The binder covers a patch where a β-strand near the N-terminus lies alongside a stretch of helix on the Bet v I/Major latex protein domain-containing protein of Rhamnella rubrinervis. The binder is a 123-residue nanobody (VHH). All structures and changes in binding described here are computed, not measured.

Target: MGVSTYEYDVPTKVSPDKLFRGLVLNSSAVFPEVYPQVYKKLENISGDGGPGTIKKAHLAGGHQVNHIEELDTDKLEFGYTIVEGDVLQSGVEKIYNHIKIVEGPDGGSVIKNTAKYFTEDGLEFKEDETRNYAIASTDKYTGLYKAVENYLLENPHLYN

Starting nanobody: QVQLVESGGGLVQPGGSLRLSCAASGFTFDDDYMTWVRQAPGKGPEWIATILPSGADVYDDSTKGRFTISRDNAKNTLYLQMTSLKPEDTALYYCAKSSRGGVGRGSGKYDYRGPGTQVTVSS

Computed backbone of the complex, before any changes:
């Protein structure tokens, strides 16, 4: 099993705690509100949102099933593994995503992302496709993060 | 007419630093994915990093920490800051653009790429 790891950072103007509450802890309410072209509904199939939770995302074009691996409200870290969904294309068995929200300049934050793509052995051509897909997925996640940022800035009383 | 012109290469000692530049013209710079690639003698091209229209930058794990991609949309210029250089970093470094996400060998081709700038790390 091969592993390809990708890292990217997204700066925001929202404080770390507020961003974590909106983006992570309240994602089920926030994502369909700010990004309805992708997210229809998020629900816990089992668990309460912490490690071991199985969360299903109902998407405009399908679904995604995530296993929550880490949720640390003190360190502002969240990790999950995508185990089902259309994002698991040819030769990708699972995708692990991790975010950590740290303090940025002027009271804002930086979302530090790591994505690990777990692939079948001997798929050199799939590595190029996996990289291209990871870059496109970064674009999509960055769009979501910016939509959440704008929402929280427009609603300064939420999730204080 | 699309042009990509790299500069900033040269001879540097191990442990040194270089900043490469890629001057771009002939397209809407801030709408495209911009990529740094290197190619050592006798090897295939190696993807280093891509910066997205959003400003997010994506690295292979092996390149993050020593190399940093950035862009200045006002100057239509892409940068690669390289630190802690090693002899193994000796290569032709070139920038590339794509209107679609992703690049690499195989099915992912760049729309355009520059001629490159040589980086040689030697005592």

Numbering is sequential along each chain, without an antibody scheme. Each variant is compared with the working design, the best so far. At first that is the starting nanobody, which cannot be placed reliably on the target.

## Variant 1: V103F

For the V103F variant, predicted binding stays about the same. This CDR3 substitution trades a small branched side chain for an aromatic ring, but the pose is uncertain with either. The working design keeps Val103.

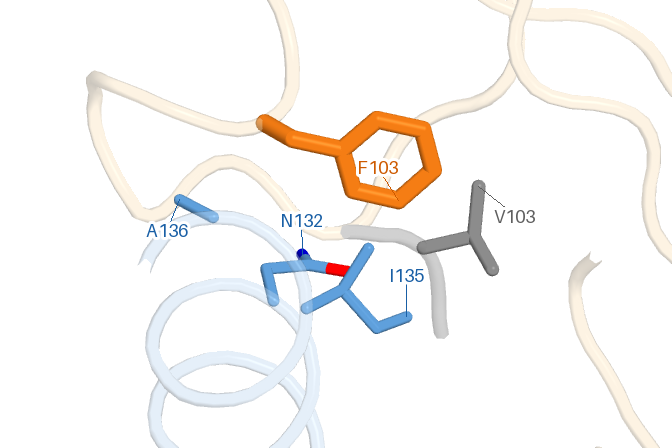
V103F near target Asn132, Ile135 and Ala136, with the old binder laid onto the new pose (old side chain gray, new one orange, target residues blue). Here and below, any dashes link polar atoms that lie close in one sampled model; some don't hold up in repeat predictions, and the text doesn't count them.

## Variant 2: L52N

Applied to the working design, L52N is predicted to disfavor binding. Asparagine puts a polar amide in place of a CDR2 hydrocarbon side chain. Lost hydrophobicity may be the cost, though there is no trustworthy pose to check this against.

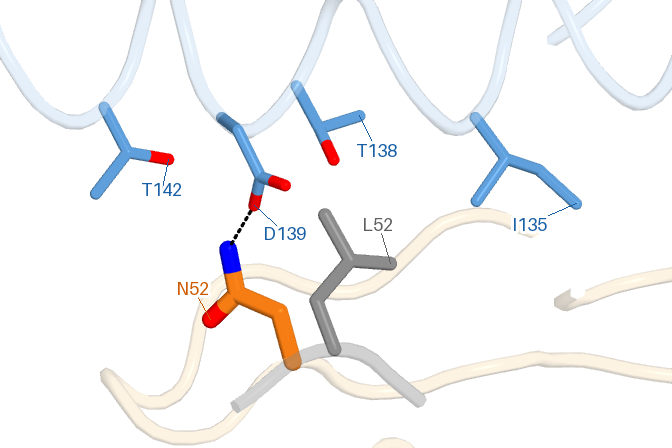
L52N with target Ile135, Thr138, Asp139 and Thr142.

## Variant 3: L52Y

Judged against the working design, L52Y confers diminished binding in the model. Tyrosine is larger and flatter than leucine, so shape could matter here, but the placement remains unresolved. Leu52 stays.

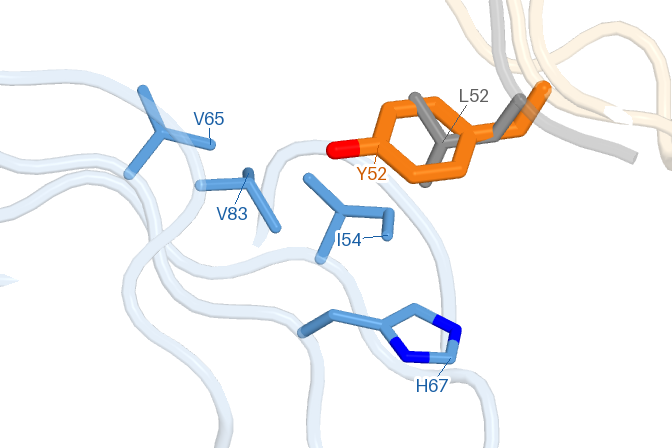
L52Y with target Ile54, Val65, His67 and Val83, the old binder laid onto the new pose.

## Variant 4: A56L

With A56L, binding is expected to deteriorate. Leucine adds nonpolar bulk to CDR2, and neither version docks reliably enough to show why that hurts.

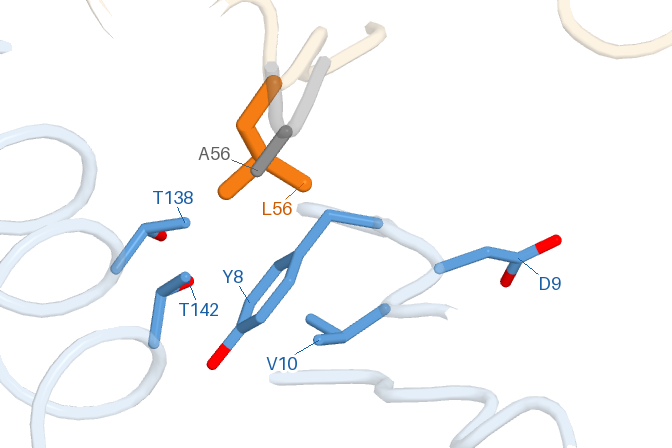
A56L with target Tyr8, Asp9, Val10, Thr138 and Thr142.

## Variant 5: G102N

The G102N substitution disfavors binding in the prediction. Glycine may give CDR3 a flexibility that asparagine restricts, although without a settled pose that is only a guess.

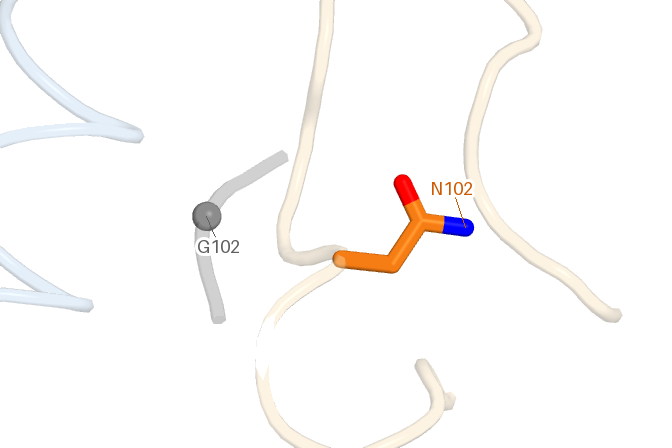
G102N, the old binder laid onto the new pose, with no target residue close enough to draw.

## Variant 6: A56R

Relative to the working design, A56R confers weaker predicted binding. Again there are no dependable contacts to interpret. Both leucine and arginine do worse than alanine at this CDR2 position, which suggests that larger side chains suit it poorly.

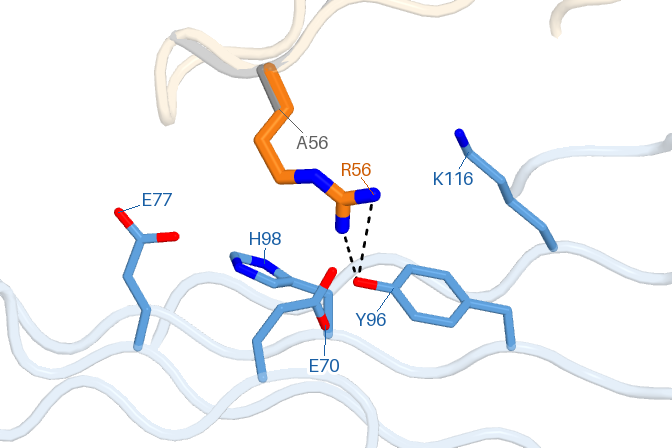
A56R with target Glu70, Glu77, Tyr96, His98 and Lys116, the old binder laid onto the new pose.

## Variant 7: Y59K

For the Y59K variant, predicted binding improves. The nanobody now takes a well-defined pose, in which the backbone of CDR2 Lys59 hydrogen-bonds to the backbone of Glu7 on the target strand.

A backbone bond does not itself require lysine. Plausibly, a flexible, positive side chain sits more comfortably than tyrosine beside the acidic glutamate and lets the main chains meet. Y59K is carried forward.

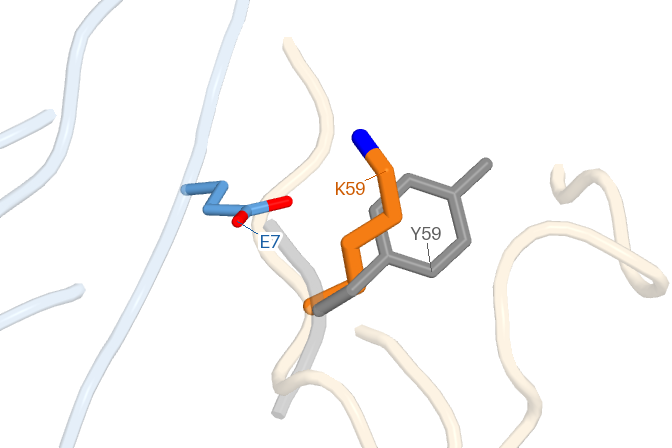
Y59K with target Glu7.

## Variant 8: A56G

Applied to the new working design, A56G is computed to disfavor binding. Ala56 in CDR2 only grazes target Thr138 and Thr142, and glycine keeps no consistent contact. Losing that light touch, or loosening the loop, could explain the result. Alanine remains ahead of both smaller and larger replacements.

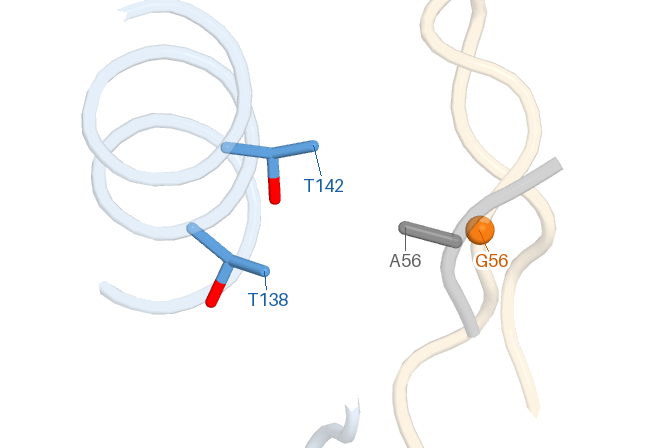
A56G with target Thr138 and Thr142.

## Variant 9: L52Q

Against the working design, L52Q confers greatly diminished binding in the model. Leu52 rests against Thr138 and Asp139 on the target helix, whereas with glutamine the nanobody can no longer be placed with confidence. Together with L52N, this suggests that the spot needs a nonpolar side chain, since an amide is costly to bury without hydrogen-bond partners.

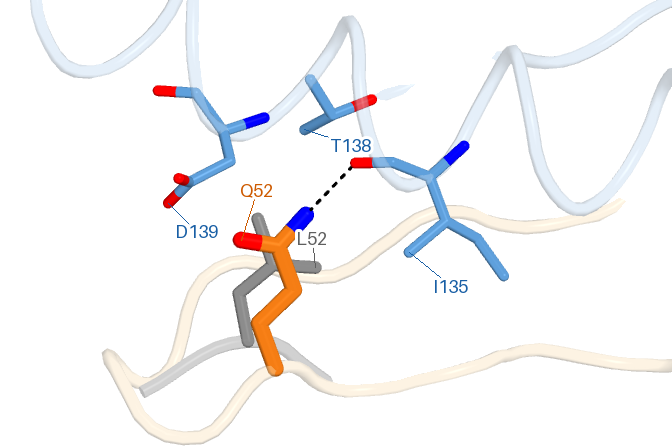
L52Q with target Ile135, Thr138 and Asp139.

## Variant 10: Y33F

With Y33F, binding is expected to improve. Tyr33 in CDR1 lies against target Ile135 and hydrogen-bonds to target Asp139. Phenylalanine gives up that bond and packs against both residues.

A hydrogen bond is not automatically a gain, because both partners must shed water to form it. The hydroxyl may cost more here than it returns. Phe33 joins the working design.

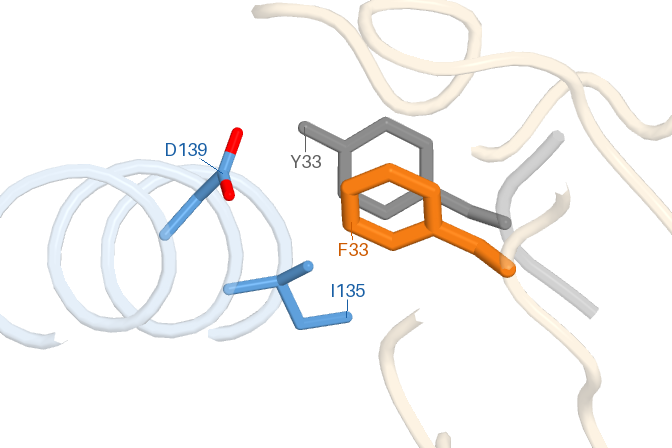
Y33F with target Ile135 and Asp139.

## Variant 11: L52I

Introducing L52I disfavors predicted binding. Isoleucine keeps leucine's contacts with target Thr138 and Asp139 and also reaches Thr142, but the binder's framework Asp60 loses its packing against target Tyr6. Branching closer to the backbone may shift the nanobody, gaining helix contact at the strand's expense. Leucine is retained.

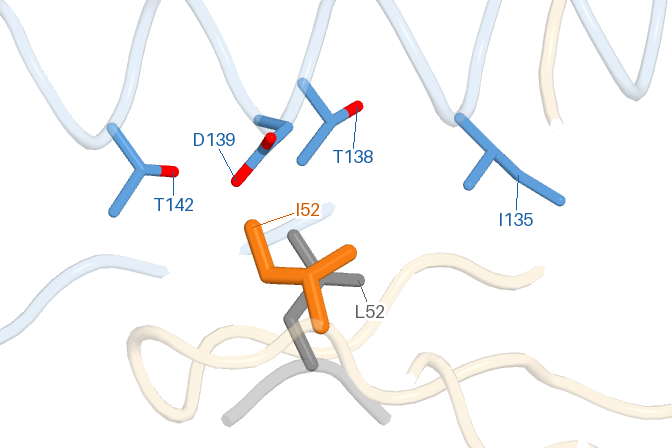
L52I with target Ile135, Thr138, Asp139 and Thr142.

## Variant 12: G104H

Judged against the working design, G104H confers a large improvement in predicted binding. Gly104 in CDR3 makes a backbone hydrogen bond to target Asn132. Histidine instead lies against target Ala136, Asp139 and Lys140 and hydrogen-bonds to Asp139, while the binder's neighboring Val103 gains contact with Ala136.

The imidazole ring offers both a flat packing surface and polar nitrogens, which likely suits this partly charged stretch of helix. His104 is carried forward.

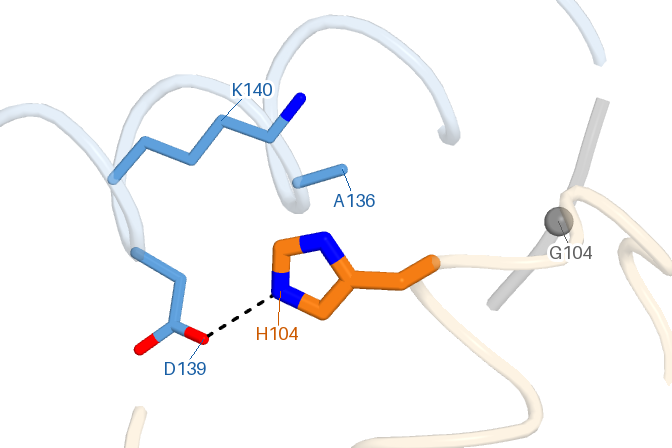
G104H with target Ala136, Asp139 and Lys140, the old binder laid onto the new pose.

## Variant 13: V58H

For the V58H variant, modelled binding deteriorates. Val58 in CDR2 spans strand and helix, touching target Tyr6, Ile135 and Thr138. Histidine keeps these, adds target Tyr8 and hydrogen-bonds to Thr138, and binder Arg100 gains packing against target Asp139.

However, binder Trp47 and Asp60 both come away from Tyr6, and Lys59 loses its backbone bond to target Glu7. The larger ring seems to pry its neighbors off the strand, outweighing the local gains. Val58 stays.

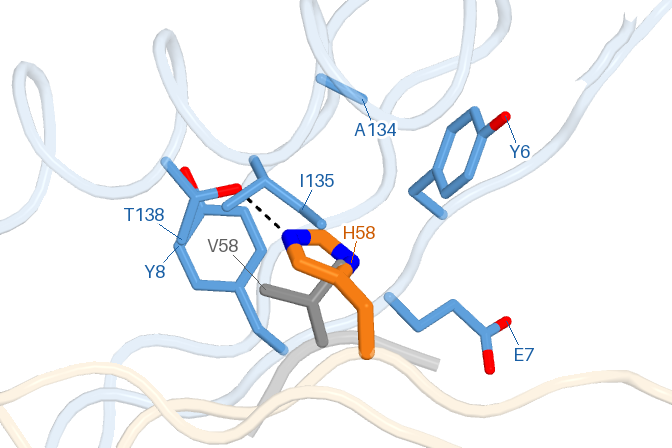
V58H with target Tyr6, Glu7, Tyr8, Ala134, Ile135 and Thr138.

## Variant 14: K59L

Applied to the working design, K59L is predicted to strongly disfavor binding. Lys59 at this point both packs against target Glu7 and bonds to its backbone. With leucine, the whole pose becomes uncertain. Leucine and tyrosine have the same backbone groups as lysine, so its advantage over both probably lies in its charge or its slender, flexible chain.

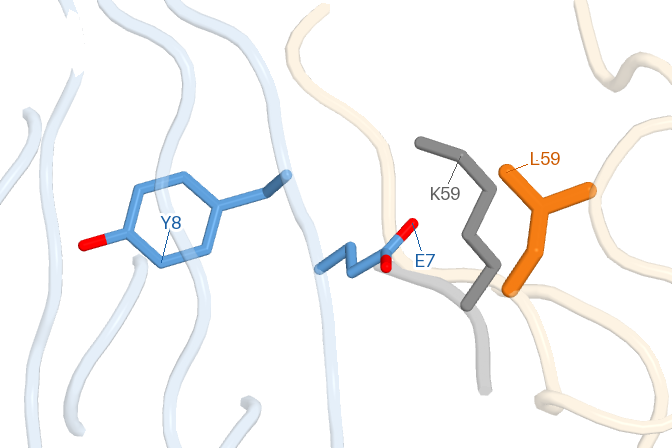
K59L with target Glu7 and Tyr8, the variant laid onto the earlier design's pose.

## Variant 15: H104S

Compared with the working design, H104S confers weaker computed binding. Serine merely brushes target Ala136, giving up histidine's packing along Ala136, Asp139 and Lys140 and its hydrogen bond to Asp139. As glycine also trails histidine, this CDR3 position appears to need reach, which a small polar group cannot supply.

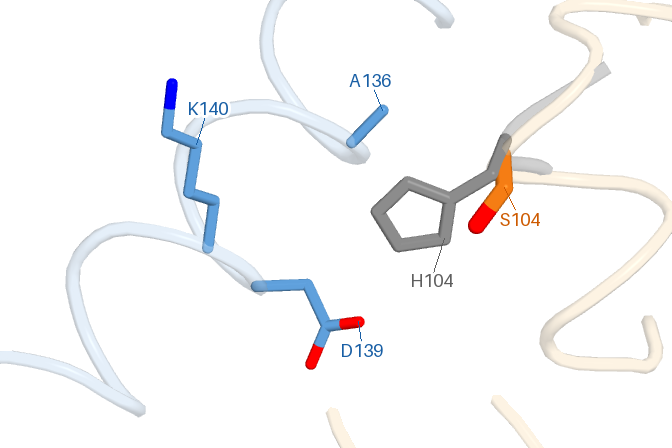
H104S with target Ala136, Asp139 and Lys140.

## Variant 16: R100K

With R100K, binding is expected to deteriorate sharply. Arg100 in CDR3 forms a salt bridge with target Asp139, which lysine hardly reaches despite carrying the same charge. Binder His104 also loses its packing against target Ala136 and Asp139 and its hydrogen bond to Asp139, picking up a backbone bond to target Asn132 instead.

Arginine's longer side chain and broad guanidinium group may hold the loop where His104 can engage the helix. Arg100 is kept.

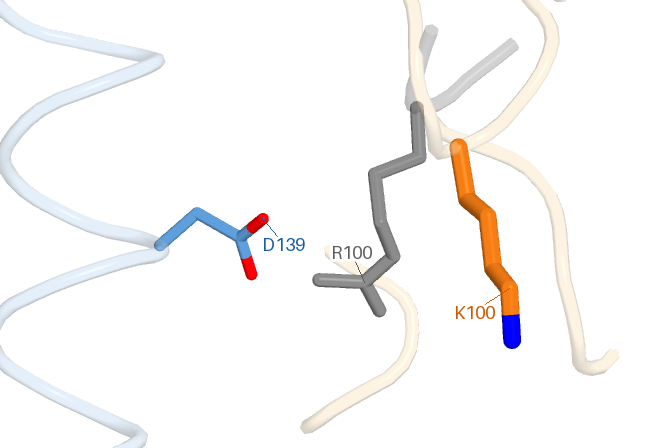
R100K with target Asp139.

## The final design and the target's preferences

The best design overall is variant 12, which carries Y33F, Y59K and G104H. It is predicted to bind far better than the start, with a confidently modelled interface.

Final nanobody: QVQLVESGGGLVQPGGSLRLSCAASGFTFDDDFMTWVRQAPGKGPEWIATILPSGADVKDDSTKGRFTISRDNAKNTLYLQMTSLKPEDTALYYCAKSSRGGVHRGSGKYDYRGPGTQVTVSS

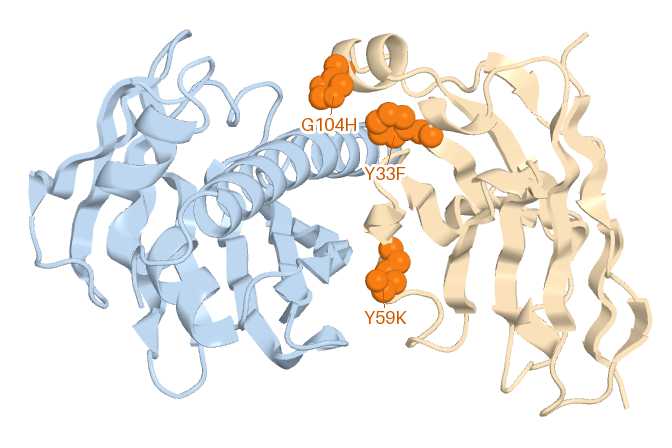
The final complex, with the target pale blue, the binder pale orange and the side chains changed by Y33F, Y59K and G104H as orange spheres.

On the target helix, the predictions favor nonpolar packing around Ile135 and Thr138. Binder Phe33, Thr50, Val58 and Val103 meet Ile135, while Leu52 and Val58 cover Thr138. Target Asp139 is best served by a salt bridge from Arg100 and a hydrogen bond from His104, with a plain aromatic ring at binder position 33.

On the target strand, they favor a flexible, positive Lys59 paired backbone to backbone with Glu7, and a compact Val58 that leaves framework Trp47 and Asp60 against Tyr6.

In the binder, the predictions argue against amides, tyrosine or isoleucine at 52, glycine or bulk at 56, leucine or tyrosine at 59, lysine at 100, asparagine at 102 and very small residues at 104. They also disfavor substitutions such as L52I and V58H, which add local contacts while giving up others along the strand.